# Side-chain replacements in a minibinder against restriction endonuclease subunit S

The target was restriction endonuclease subunit S from Ligilactobacillus murinus, or possibly one domain of it.

Target sequence: AWELRKLGDIVKWKKGRKLTKAVINECGKGNEVIHYADLYKFAPVIENGIHWSVSEEGTLIPKNSLLFPMSDVTPGGLARTTTITKNNVRAGGDILIGTIKNGISAQFLSYYINLYYRDIIPLVTGTTVRHINSNDLNSLNTIIPNEKEQKYVKNYFNIIENLITLHQRIEKISS

Starting binder sequence: MSDERLIEYIYQMRFLRAGAAKLEDAIEEVRERRERDDGDSDLLEELERKLREPLRDLRRYIAKKKREFLEEVEEERR

Structure prediction before any mutation:
Amino acid sequence: AWELRKLGDIVKWKKGRKLTKAVINECGKGNEVIHYADLYKFAPVIENGIHWSVSEEGTLIPKNSLLFPMSDVTPGGLARTTTITKNNVRAGGDILIGTIKNGISAQFLSYYINLYYRDIIPLVTGTTVRHINSNDLNSLNTIIPNEKEQKYVKNYFNIIENLITLHQRIEKISS
Amino acid sequence: MSDERLIEYIYQMRFLRAGAAKLEDAIEEVRERRERDDGDSDLLEELERKLREPLRDLRRYIAKKKREFLEEVEEERR
């Protein structure tokens, strides 16, 4: 059975730090890093980011972590999240890093949170879920199956997202 | 059936059906492009088929979870 869990009961929080635009590059120099603004461009689950740095600044992202932007320059709120599957990536300032308890997949949660709180809830309620700090995020409801079903569902949404992304690319090329 | 289990089922179904809705929207967009003759007809036909396969599988999974929930309800009515 799928269980309702508060995000705050399954997460450990850290913050990213430093890594301003002055020390990041787009040409692959150094290790991969994530700037908070990148999160507005990412799918729920990514393998690679879009920035690098030779600097050792930033907070190393633990495995099985969700990344939330703390800064929001648009009225859309901060309900979006991303998890990166690549190791040895560092998060810059204005990023909340939520490392998820063993037995619960950050990939599953990323698909769930983005779909439910970013896409669905605004349409149903007419309001945007906003979060400024970890306390706001701690109150989010999540619905979580056993590990086998988490794996099945997350793999399924990965296929869906890849096919939808491919369709969008083909649409742009064909026009 | 306890209120907690019903609420859990509602959250589950909203999530899963939202996934199906994303595929349905993508399929409809592809079908609209085909009707407008907008792009490579063979490629669009193939893309529609590739979108329908995961939709069919997701709909089957949703149906399975719905049956499991209804069986729980019937068992608790005893």

Every structure and every effect on binding described here came from computation, not experiment.

1. The verdict on tyrosine 61 to valine, in the binder's second helix, was far worse predicted binding. The tyrosine had rested against target Trp2, Tyr152 and Val153 and hydrogen-bonded to Glu149, whereas the variant could not be placed reliably on the target. Valine probably lacked the reach to replace the ring, and it had no hydroxyl. The starting design remained the running best.

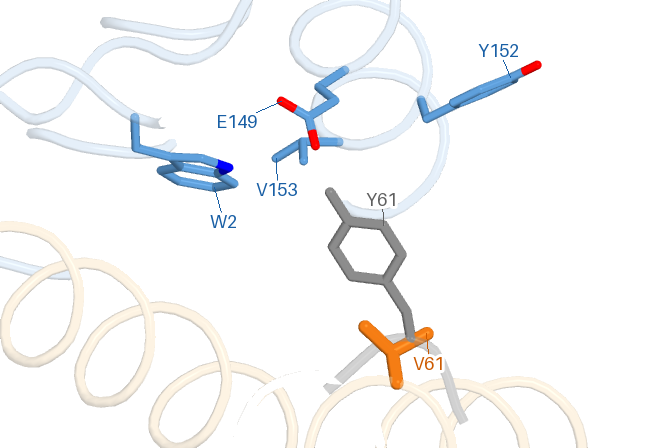
Binder tyrosine 61 (gray) to valine (orange), with target Trp2, Glu149, Tyr152 and Val153 (blue). These views use one predicted model apiece and draw its polar contacts as dashes; the text counts only contacts that most of the models share.

2. When tyrosine 11 to isoleucine and phenylalanine 15 to tyrosine were made together in the first helix, predicted binding fell sharply. Binder Tyr11 had contacted target Leu4, Tyr116 and Ile143 and hydrogen-bonded to Asn141. Binder Phe15 had sat among hydrophobic target residues, including Phe108, Tyr112, Leu115 and Phe157. No dependable complex emerged. Losing one ring or burying a hydroxyl on the other could have been responsible, and neither replacement was kept.

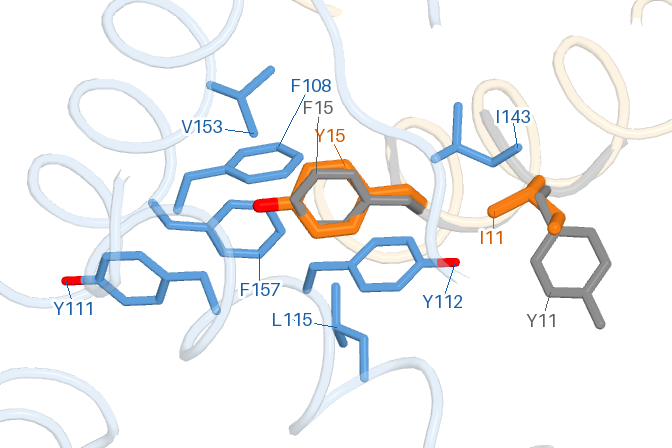
Tyrosine 11 to isoleucine and phenylalanine 15 to tyrosine, with target residues including Phe108, Tyr112, Ile143 and Phe157.

3. Carrying proline 54 to glutamate in its second helix, the binder was predicted to attach more firmly. The proline had touched target Tyr156 and Leu163, with a backbone hydrogen bond to Tyr156. Glutamate lay against target Ile159 instead, while binder Leu44 and Leu47 gained contacts with target Ile170 and Leu163, respectively. Proline distorts helices, so its removal may have mattered more than the new charge. This variant became the running best.

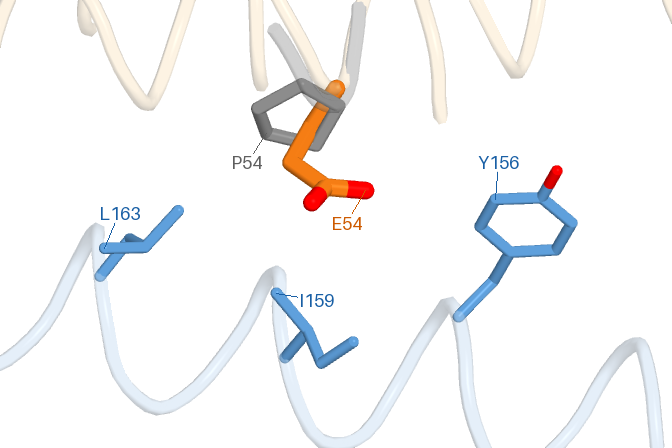
Proline 54 to glutamate, with target Tyr156, Ile159 and Leu163.

4. Taken alone, leucine 23 to arginine in the first helix was expected to give far looser binding than the running best. The leucine had leaned on target Ile160, and the variant's position on the target was uncertain. A charged group was probably costly to accommodate against this nonpolar surface. Leucine was retained.

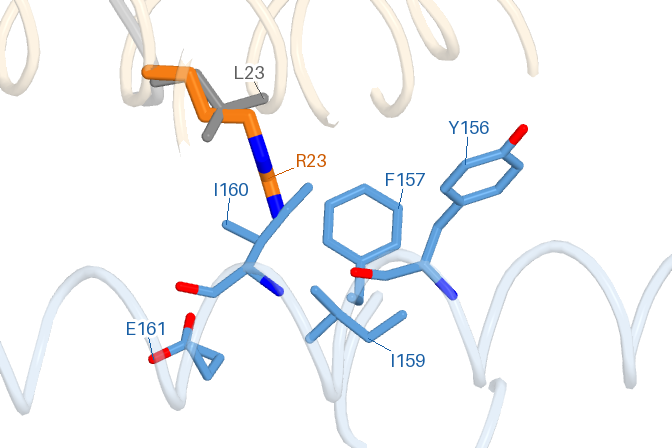
Leucine 23 to arginine, overlaid on the earlier design's pose, with target Tyr156, Phe157, Ile159, Ile160 and Glu161.

5. Upon changing leucine 58 to phenylalanine in the second helix, the complex was predicted to form more readily. In the running best the leucine only grazed target Ile160, but the larger ring lay against target Tyr156, plausibly a favorable aromatic pairing. Binder Arg14, Phe15 and Leu23 gained contacts with target Ile120, Ile143 and Tyr156, respectively, although packing against target Tyr116 and Ile164 was lost. The replacement was carried forward.

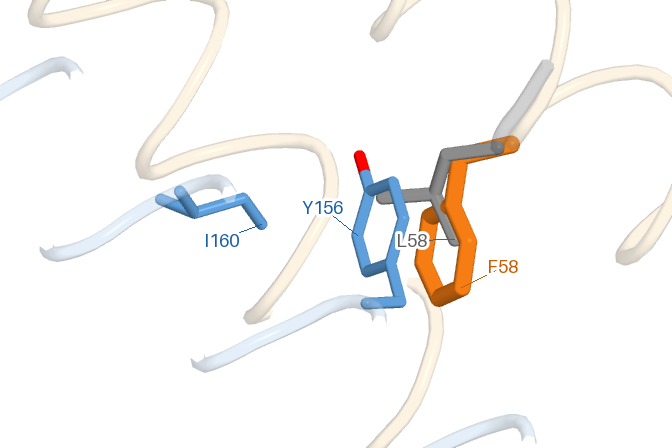
Leucine 58 to phenylalanine, with target Tyr156 and Ile160.

6. In short, glutamate 29 to aspartate in the first helix made little difference to predicted binding. The glutamate had rested on target His167, which the shorter aspartate only brushed. That contact therefore appeared to contribute little, and the running best stood.

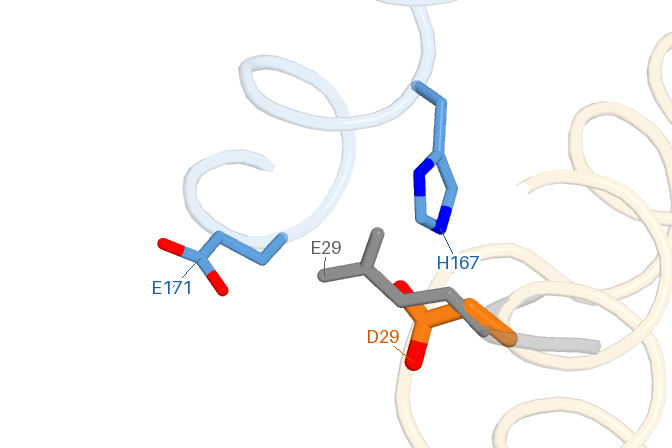
Glutamate 29 to aspartate, with target His167 and Glu171.

7. When lysine 50 to asparagine was made in the second helix, predicted binding stayed about level. Both side chains lay against target Leu163. Elsewhere, the backbone of binder Gly19 gained a hydrogen bond to target Tyr156, while binder Glu29, Val30 and Arg33 lost interactions with target His167. These shifts may have been minor or may have offset each other. Lysine was retained.

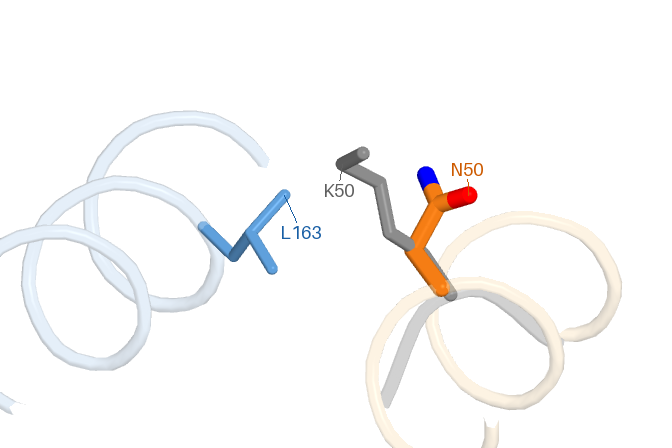
Lysine 50 to asparagine, with target Leu163.

8. Carrying glutamate 8 to glutamine in the first helix and tyrosine 61 to histidine in the second, the binder was predicted to attach far less firmly. Binder Glu8 had contacted target Glu3, Leu4 and Ile143, while binder Tyr61 had engaged target Glu149, Tyr152 and Val153. The pair yielded no trustworthy arrangement and was dropped. Variant 1 made the loss of tyrosine a plausible cause, but neither replacement was tested alone.

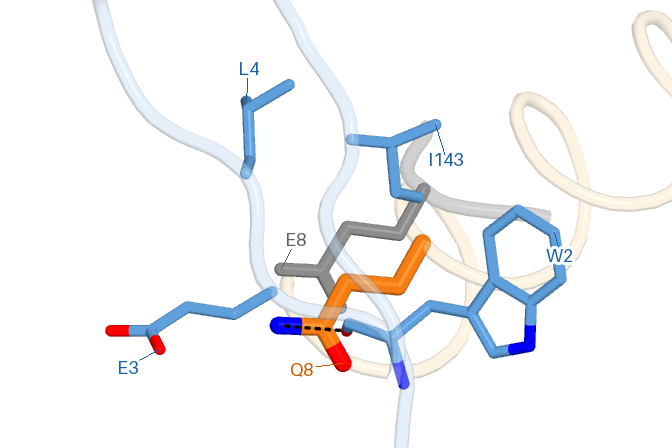
Glutamate 8 to glutamine, with target Trp2, Glu3, Leu4 and Ile143.

9. On its own, leucine 55 to lysine in the second helix was expected to leave binding much weaker than in the running best. Interface contacts did not explain this, since the leucine had no consistent partner on the target and the variant could not be positioned with confidence. The leucine may have supported packing between the binder's own helices. It was retained.

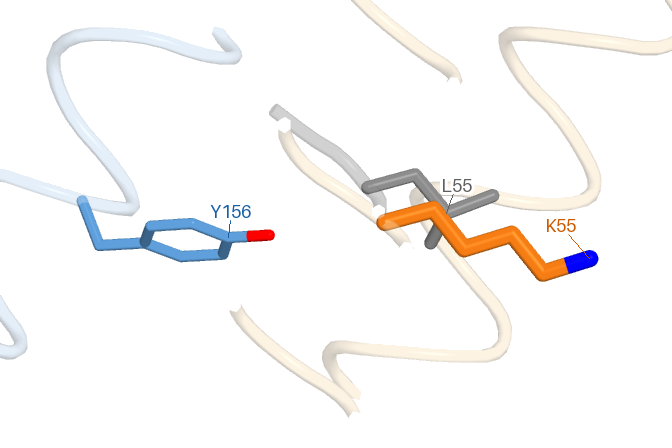
Leucine 55 to lysine, with target Tyr156.

10. Upon changing phenylalanine 58 to valine, the complex was predicted to form far less readily. The binder's ring had lain against target Tyr156, and no reliable binding mode was found without it. Phenylalanine had now outperformed both leucine and valine, suggesting a need for reach and a broad face, although valine's low helix propensity may also have contributed. Phenylalanine stayed.

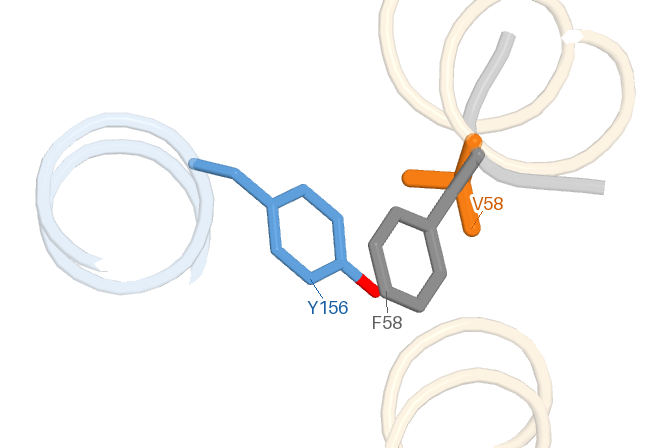
Phenylalanine 58 to valine, with target Tyr156.

11. The verdict on aspartate 40 to valine, in the loop between the binder's helices, was no real change in predicted binding. Aspartate had skimmed target Ile170 and Ile173, and valine only skimmed Ser174. Binder Arg33 lost its hydrogen bond to the backbone of target His167. Position 40 seemed too peripheral for a hydrophobic side chain to help, and the replacement was not kept.

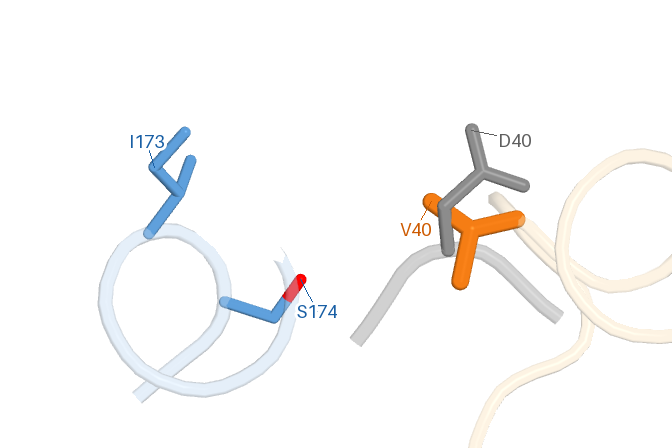
Aspartate 40 to valine, with target Ile173 and Ser174.

12. When glutamate 8 to lysine was made, predicted binding held roughly steady. Lysine preserved the packing against target Glu3, Leu4 and Ile143, but traded a hydrogen bond to the Leu4 backbone for a salt bridge with Glu3. Binder Phe15 also lost touch with target Ile143. One polar interaction apparently substituted for the other, and the running best was unchanged.

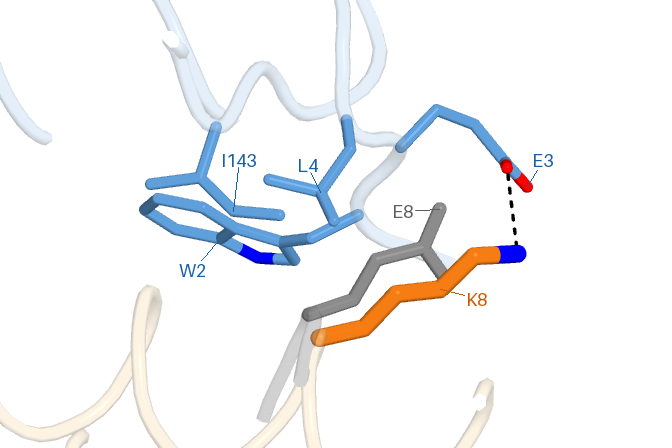
Glutamate 8 to lysine, with target Trp2, Glu3, Leu4 and Ile143.

13. Carrying glutamate 8 to leucine, the binder was predicted to attach less firmly. Leucine kept the same neighbors and added target Trp2, but could not hydrogen-bond to the backbone of target Leu4. Binder Ala18 lost contact with target Ile120, as did binder Glu29 and Val30 with target His167. Extra nonpolar contact seemed a poor substitute for a polar interaction here, and glutamate was retained.

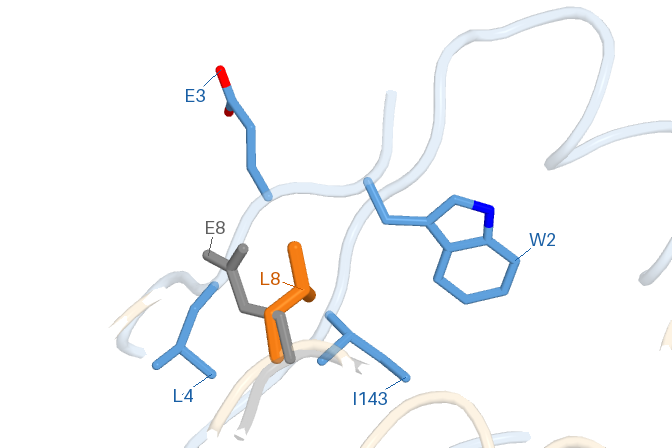
Glutamate 8 to leucine, with target Trp2, Glu3, Leu4 and Ile143.

14. Taken alone, the glutamate 29 to alanine variant was expected to bind about as tightly as the running best. Alanine scarcely reached target His167, on which glutamate had rested. Binder Arg33 moved its hydrogen bond from the backbone of target His167 to Ser174, and binder Gly19 gained one to target Tyr156. As with aspartate, the long side chain appeared dispensable. The variant was not carried forward.

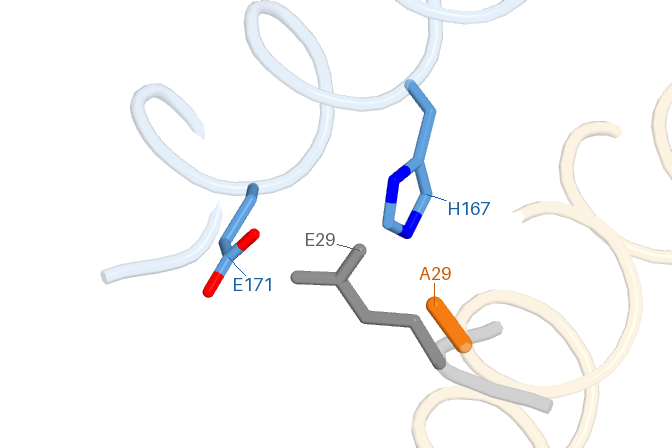
Glutamate 29 to alanine, with target His167 and Glu171.

15. Upon changing both glutamate 8 and glutamine 12 to aspartate in the first helix, the complex was predicted to form much less readily. Binder Glu8 had hydrogen-bonded to the backbone of target Leu4, and binder Gln12 had lain against target Trp2. The new contacts could not be modelled reliably. The short acidic side chains may have lost reach, weakened the helix or repelled target Glu3, but their effects could not be separated. Both were discarded.

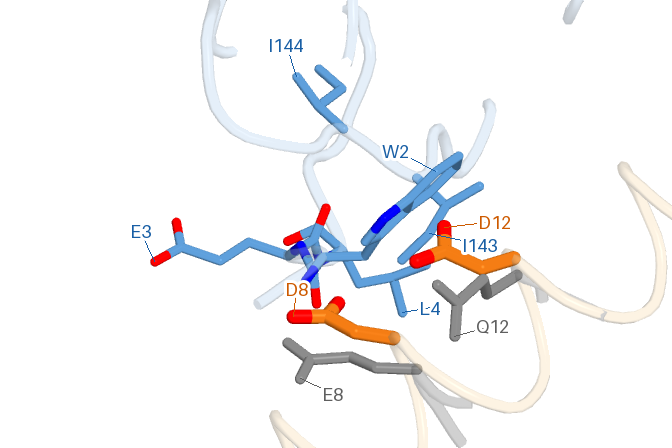
Glutamate 8 and glutamine 12 to aspartate, overlaid on the earlier design's pose, with target Trp2, Glu3, Leu4, Ile143 and Ile144.

16. In short, lysine 22 to tyrosine in the first helix, with glutamate 54 to valine in the second, was predicted to improve binding. Lysine had touched target Leu115, whereas tyrosine lay against target Arg118, Phe157 and Ile160 and hydrogen-bonded to Glu161. Binder position 54 shifted from target Ile159 to Tyr156. Binder Gly19 gained a backbone hydrogen bond to target Tyr156, and binder Leu44 met target His167 as binder Glu29, Val30 and Arg33 released it. Both new side chains plausibly suited the largely hydrophobic target helix, though neither could be credited alone. The pair was carried forward.

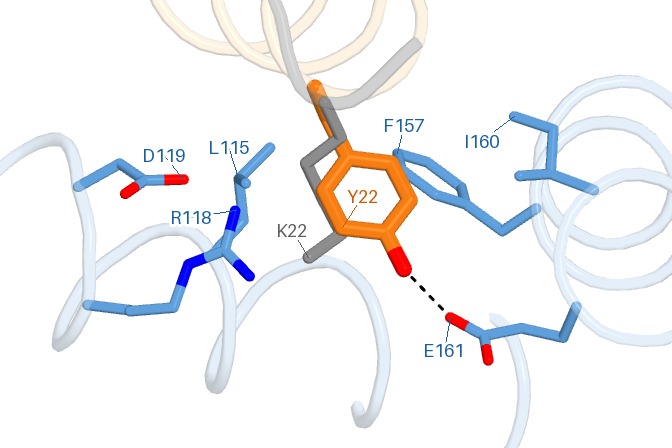
Lysine 22 to tyrosine, with target Leu115, Arg118, Asp119, Phe157, Ile160 and Glu161.

17. When glutamate 8 to asparagine was made in the new running best, predicted binding stayed about the same. Asparagine gave up the contacts with target Glu3, Leu4 and Ile143 and hydrogen-bonded to the backbone of target Trp2 instead. Together with the lysine and leucine variants, this suggested that a polar interaction mattered more here than packing. Glutamate was retained.

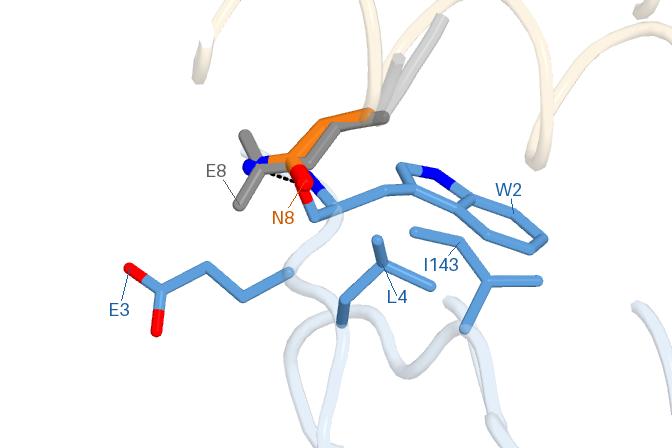
Glutamate 8 to asparagine, with target Trp2, Glu3, Leu4 and Ile143.

The best design overall was variant 16, which had a confidently modelled interface and was predicted to bind far better than the starting design. Its net replacements were lysine 22 to tyrosine, proline 54 to valine (by way of glutamate) and leucine 58 to phenylalanine.

Final binder sequence: MSDERLIEYIYQMRFLRAGAAYLEDAIEEVRERRERDDGDSDLLEELERKLREVLRDFRRYIAKKKREFLEEVEEERR

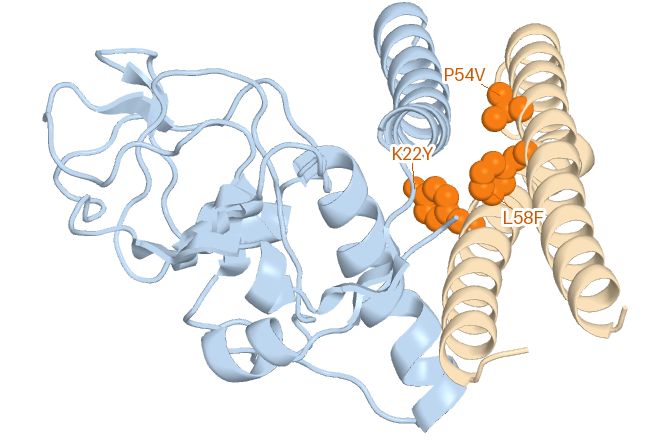
The whole final complex, with the target pale blue, the binder pale orange and the side chains that differ from the start as orange spheres.

Against this target, the predictions favored two helices presenting an aromatic and aliphatic face. On the first, binder Phe15 occupied the hydrophobic patch around target Phe108, Tyr112 and Phe157, and binder Leu23 covered target Tyr156 and Ile160. Binder Tyr11 and Tyr22 combined ring packing with hydrogen bonds to target Asn141 and Glu161, respectively, although positions 11, 15 and 22 were changed only in paired replacements. On the second helix, the favored residues were phenylalanine at 58 and something other than proline at 54, both finally against target Tyr156, and tyrosine at 61, reaching target Glu149 and Tyr152. Binder leucines 43, 44, 47 and 51 extended the interface along target Leu163, His167 and Ile170.

The predictions accepted glutamate, lysine or asparagine at binder position 8 and were indifferent to the replacements tried at 29, 40 and 50. They disfavored valine in place of the rings at 58 and 61, positive charge in place of the leucines at 23 and 55, leucine at 8, and the paired replacements tried at 11 and 15, 8 and 61, and 8 and 12.